# Side-chain swaps in a minibinder against Lsm5

The target is LSM complex subunit Lsm5 from Schizosaccharomyces pombe.

Target sequence: MSMTILPLELIDKCIGSNLWVIMKSEREFAGTLVGFDDYVNIVLKDVTEYDTVTGVTEKHSEMLLNGNGMCMLIPGGKPE

Starting binder sequence: SKKYEKFKKKHPEYFDEMDRQLDDFEKKSEGISEKELEKLVKETNEKFEKLLEKVKKDPGADDALFLTLGLRYAKRLKRIIDEALAKNQ

Co-folded model of the target and the binder:
Amino acid sequence: MSMTILPLELIDKCIGSNLWVIMKSEREFAGTLVGFDDYVNIVLKDVTEYDTVTGVTEKHSEMLLNGNGMCMLIPGGKPE
Amino acid sequence: SKKYEKFKKKHPEYFDEMDRQLDDFEKKSEGISEKELEKLVKETNEKFEKLLEKVKKDPGADDALFLTLGLRYAKRLKRIIDEALAKNQ
């Protein structure tokens, strides 16, 4: 109620939509947002993981991303 | 991350203002009751909401800026709240 964290409502609107997630490390993820918690740990589905150093990609059906490692959230997925 | 640093360089004013708001919240959150903390959170959210409105009106800003500011605010605010509740019992 009074301790509602306003930006969580913004992220809630992205459930079911594609996101491009940029981590502190040299990793990026693109997938569909399934859910999140108060710490902005997120669950993505139909995920492509990108190693930005090597250019290697990897697919995951579903995964949990730790909010502490995230730097950016970009709606609409990763462009080509 | 290099992408984040480049992105932040494009809009330093918004990230700096967000950081100032959160620094102020962190200082004010020390040694207060849970009820006082609830009020402080509400006030801080209101300030941040005004900042997000400026982002919405800025033709040089995009949805990535909006959502990334939201992400970083939410993460830091939650951490500060949890630490304050743990210390203040």
């Amino acid at each position: 109620m009074s301790m509602t964290i306003l930006p969580l409502e913004l992220i809630d609107k992205c459930i079911g939509s594609n996101l491009w997630v940029i981590m502190k490390s040299e990793r990026e993820f693109a997938g569909t947002l399934v859910g999140f918690d108060d710490y902005v740990n997120i669950v993505l589905k139909d995920v492509t993981e990108y190693d930005t150093v090597t250019g290697v990609t990897e697919k995951h059906s579903e995964m949990l991303l730790n909010g502490n490692g995230m730097c950016m959230l970009i709606p609409g997925g990763k462009p080509e | 991350s290099k992408k984040y640093e480049k992105f932040k360089k494009k809009h330093p004013e918004y990230f700096d203002e967000m950081d100032r708001q959160l620094d102020d919240f962190e200082k004010k959150s020390e040694g207060i009751s849970e009820k006082e903390l609830e009020k402080l959170v509400k006030e801080t959210n209101e300030k941040f909401e005004k900042l997000l409105e400026k982002v919405k009106k800025d033709p040089g800003a995009d949805d990535a800026l909006f959502l990334t500011l939201g992400l970083r605010y939410a993460k830091r605010l939650k951490r500060i709240i949890d630490e304050a509740l743990a210390k203040n019992q």

All structures and effects come from computational modelling and interface scoring, not from experiment.

## Trial 1: E49Y, L67I, Y73V

Problem: How do E49Y, L67I and Y73V affect the starting design?

Solution: Together they leave predicted binding about the same. Binder positions 49 and 73 still touch target Leu6 and Pro7, respectively, while Ile67 trades target Ile11 for Leu10, plausibly an even hydrophobic exchange. The start remains the parent sequence, the best design so far.

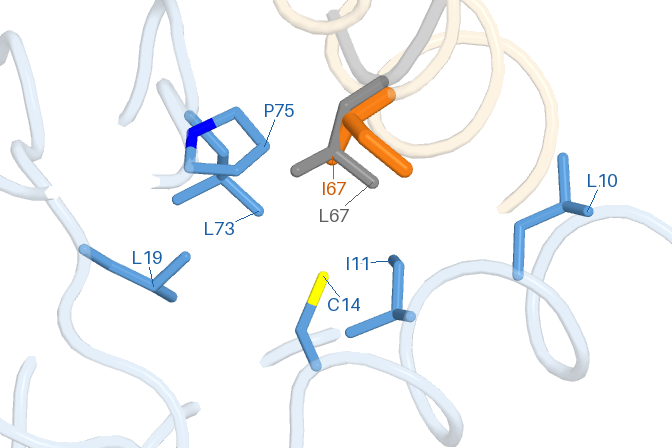
L67I, with the old side chain gray, the new one orange, and target residues including Leu10, Ile11 and Cys14 blue. Throughout, dashed lines are the polar contacts of just the one model drawn; a bond that most other predictions lack is treated as absent in the text.

## Trial 2: K78F

Problem: What happens when K78F replaces a charge with a ring?

Solution: The swap is predicted to be harmless, but is not kept. Like lysine, phenylalanine lies against target Ile5, Asp38 and Tyr39, suggesting that this packing needs no charge.

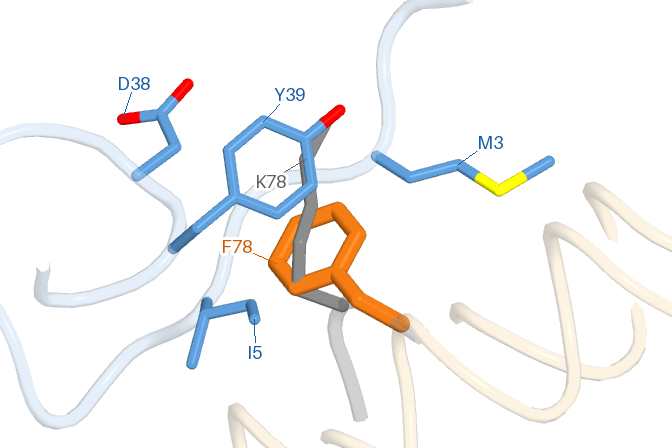
K78F beside target Ile5, Asp38 and Tyr39.

## Trial 3: E34Q, E38N, N45V

Problem: How does binder helix 3 respond to E34Q, E38N and N45V?

Solution: The modelled interaction gets weaker. Binder residue 38 loses its hydrogen bond to target Ser2 and its packing against Met3. Val45 reaches target Met3 but gives up Leu6 and a hydrogen bond to the Thr4 backbone. Together, these losses may loosen the hold on the target's N-terminal loop.

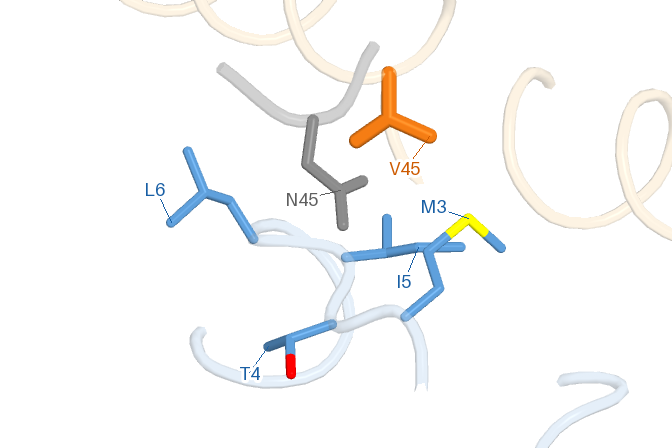
N45V alongside target Met3, Thr4 and Leu6.

## Trial 4: Y73W

Problem: Does the larger ring of Y73W matter in binder helix 4?

Solution: The variant is about level by the score. Tryptophan rests on target Pro7 as tyrosine does, and its extra bulk finds no new partner.

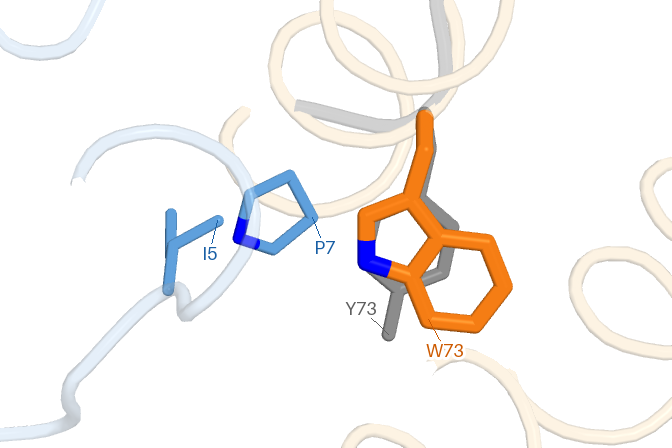
Y73W near target Ile5 and Pro7.

## Trial 5: E38I

Problem: What does E38I do alone?

Solution: Predicted binding hardly changes. Isoleucine keeps the contact with target Met3 but cannot hydrogen-bond to Ser2, which suggests that this bond is dispensable.

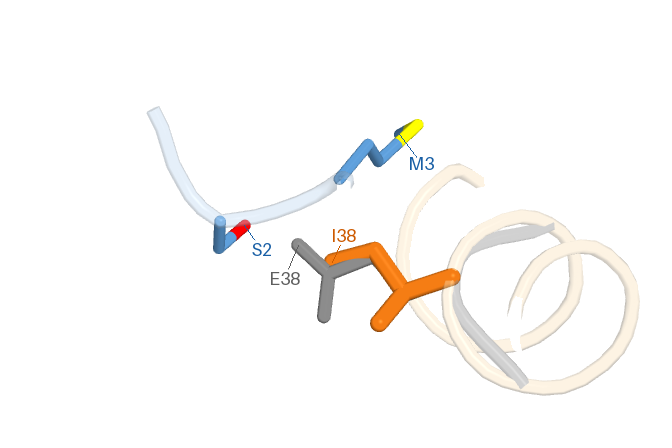
E38I by target Ser2 and Met3, with the old binder overlaid on the new pose.

## Trial 6: K3R, L67W, K75W

Problem: What follows from adding bulk through K3R, L67W and K75W?

Solution: The modelled interaction holds steady, and the parent sequence stays. Binder Trp67 leaves target Ile11 and spreads onto Lys13, Ser17 and Leu19. Meanwhile, Arg3 lacks the salt bridge to target Glu28, and Trp75 forfeits hydrogen bonds to the target backbone at Gly67 and Met70. Gains and losses may cancel.

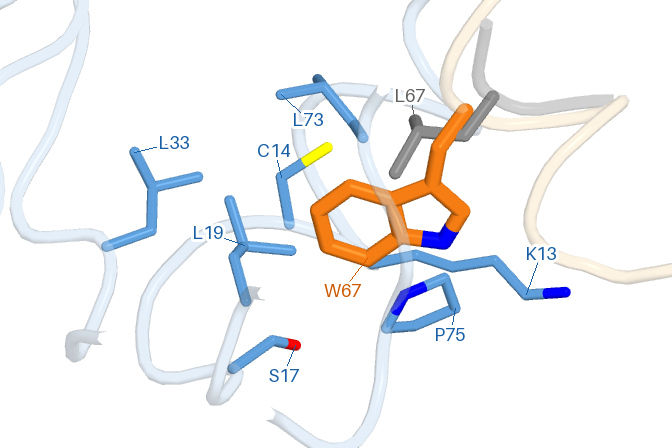
L67W among target Lys13, Cys14, Ser17 and Leu19.

## Trial 7: N45S, G70V

Problem: What if N45S shortens one side chain while G70V adds another?

Solution: The result is a better predicted binder and becomes the parent sequence. In binder helix 4, Gly70 only grazes target Pro7, whereas valine packs against both Pro7 and Ile11. Ser45 loses the hydrogen bond to target Thr4. Covering hydrophobic surface may outweigh that loss, though neither swap is tested alone.

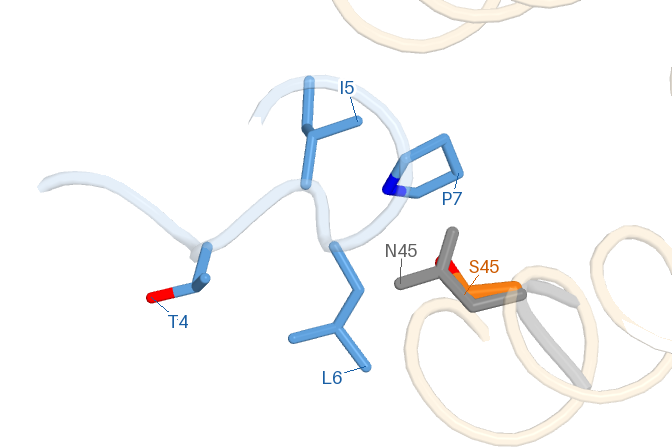
N45S next to target Thr4, Leu6 and Pro7.

## Trial 8: S1F, L67N, R72F

Problem: How does the new parent sequence take S1F, L67N and R72F?

Solution: Predicted binding is far weaker. In the parent sequence, Ser1 touches target Lys24, Leu67 meets target Cys14 and Leu73, and Arg72 hydrogen-bonds to the target's Cys71 backbone. The variant cannot be placed reliably, so its contacts are unknown. Polar asparagine facing a hydrophobic patch is one possible cause.

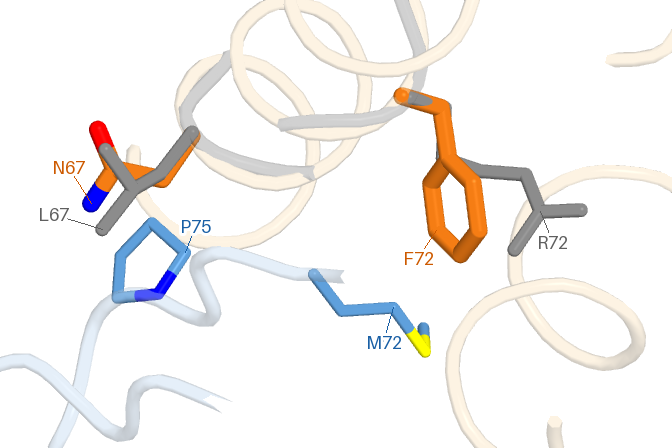
L67N and R72F with target Met72 and Pro75, the old binder superimposed on the new pose.

## Trial 9: F7A, K75L

Problem: What is the effect of F7A with K75L?

Solution: The pair is predicted to be harmless, without being helpful. Binder Ala7 scarcely reaches target Met72, which phenylalanine covers. Leu75 drops lysine's hydrogen bonds but still meets target Val40 and Gly67. A new bond from binder Arg72 to the target's Met70 backbone may compensate.

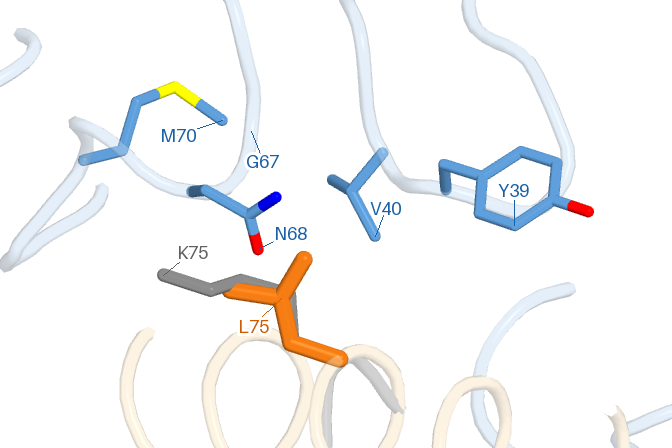
K75L facing target Val40, Gly67 and Met70.

## Trial 10: F48L, A64I

Problem: How do the hydrophobic swaps F48L and A64I fare?

Solution: This variant is far inferior by the score. Binder residue 48 loses target Pro7, while Ile64 touches target Ile74 as alanine does. Nearby, binder Asp63 and Leu67 lose target Pro75 and Cys14, respectively. Branched isoleucine may crowd a close-fitting helix, but either swap could be responsible.

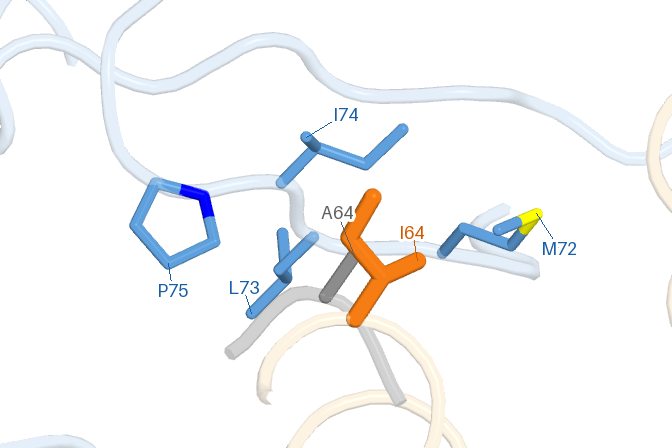
A64I opposite target Leu73, Ile74 and Pro75.

## Trial 11: V70M, K75T

Problem: Do V70M and K75T shift the prediction?

Solution: They give a comparable predicted binder and are not kept. Binder Met70 retains target Ile11 and exchanges Pro7 for Leu6 and Leu8. Thr75 touches target Gly67 and Asn68 without lysine's hydrogen bonds. Both sites appear to accept alternative packing.

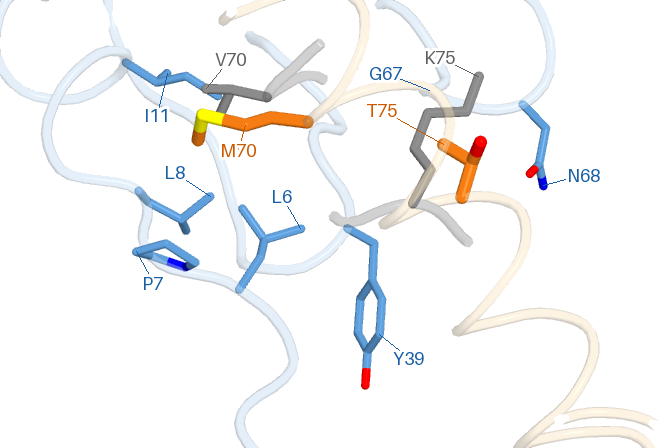
V70M and K75T with target Leu6, Leu8, Ile11, Gly67 and Asn68.

## Trial 12: D63E, I81V

Problem: What comes of the conservative swaps D63E and I81V?

Solution: Together they are predicted to be harmful. Binder Glu63 keeps aspartate's contact with target Pro75, but the shorter Val81 loses target Ile5 and only brushes Met3. Lost hydrophobic packing is a plausible cause, although the longer acid may contribute.

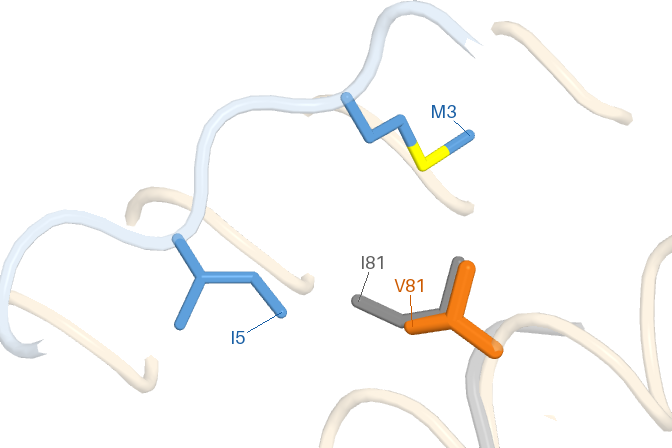
I81V near target Met3 and Ile5.

## Trial 13: E49M

Problem: What does E49M change in binder helix 3?

Solution: The modelled interaction gets stronger, and the swap joins the parent sequence. Glutamate only skims target Leu6, whereas methionine settles against Pro7 and Leu10. Binder Val70 also gains target Leu10. A flexible, uncharged chain probably suits this hydrophobic helix face better than an acid does.

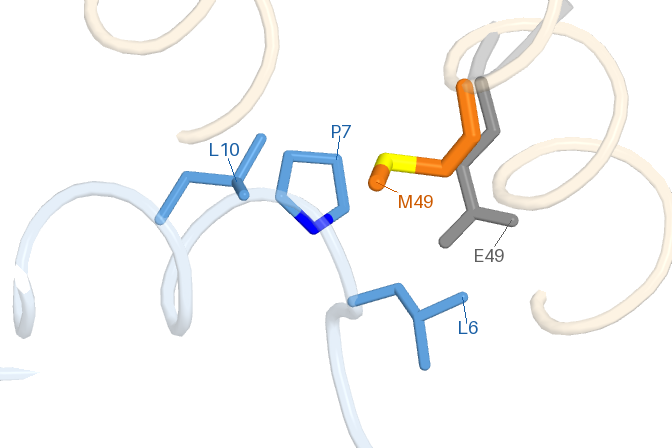
E49M beside target Leu6, Pro7 and Leu10.

## Trial 14: R72H, Y73F, K78R

Problem: How does binder helix 4 respond to R72H, Y73F and K78R?

Solution: Predicted binding is stronger, and all three are kept. His72 preserves the hydrogen bond to the target's Cys71 backbone and adds packing there. Phe73 holds target Pro7 and gains Ile5. Arg78 still lies against target Ile5 and Tyr39, now with a salt bridge to Asp38 and a hydrogen bond to the Met3 backbone. Arginine's broad charged tip suits such bridging, but no swap can be credited separately.

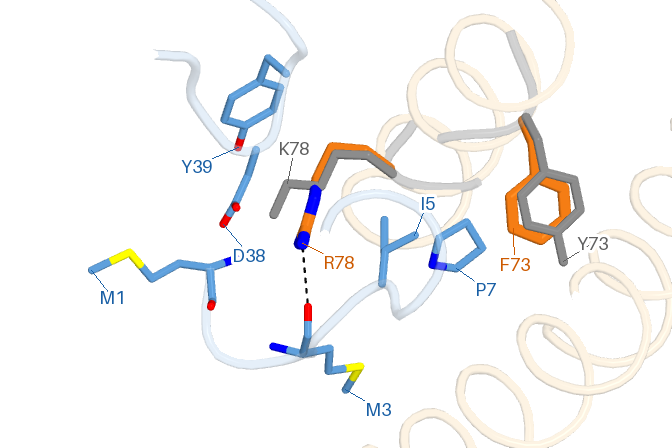
K78R and Y73F amid target Met3, Ile5, Pro7, Asp38 and Tyr39.

## The combined design: N45S, E49M, G70V, R72H, Y73F, K78R

The best design carries the swaps from trials 7, 13 and 14. It is far superior to the start by the score, and its interface is predicted with confidence.

Final sequence: SKKYEKFKKKHPEYFDEMDRQLDDFEKKSEGISEKELEKLVKETSEKFMKLLEKVKKDPGADDALFLTLVLHFAKRLRRIIDEALAKNQ

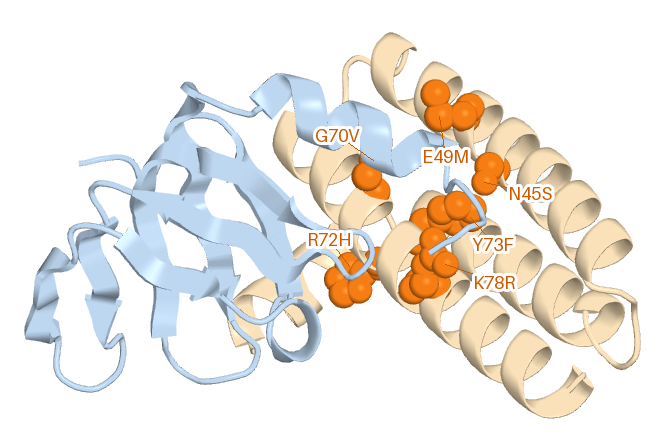
The final complex, with the target pale blue, the binder pale orange and side chains that differ from the start as orange spheres.

## What Lsm5 wants from a binder

The predictions favor hydrophobic cover for target Ile5, Pro7, Leu10 and Ile11, supplied by binder Phe48, Met49, Phe66, Val70, Phe73, Leu77 and Ile81. Methionine at 49 has the clearest support, because it is tested alone.

Binder helix 4 carries most of the modelled interface. Ala64, Leu67 and Leu71 pack along the target strand around Leu73, while binder Thr68 and His72 hydrogen-bond to its backbone. The favored design also pairs binder Arg78 with target Asp38, and binder Asp82 with target Tyr39. Binder positions 73 and 75 accept varied side chains, and 67 accepts other hydrophobic ones.

The predictions disfavor combinations that put a polar residue at binder position 67, enlarge Ala64, shrink Phe48 or Ile81, or strip several contacts from the target's N-terminal loop. Each of these warnings rests on swaps made together, so the individual causes remain inferences.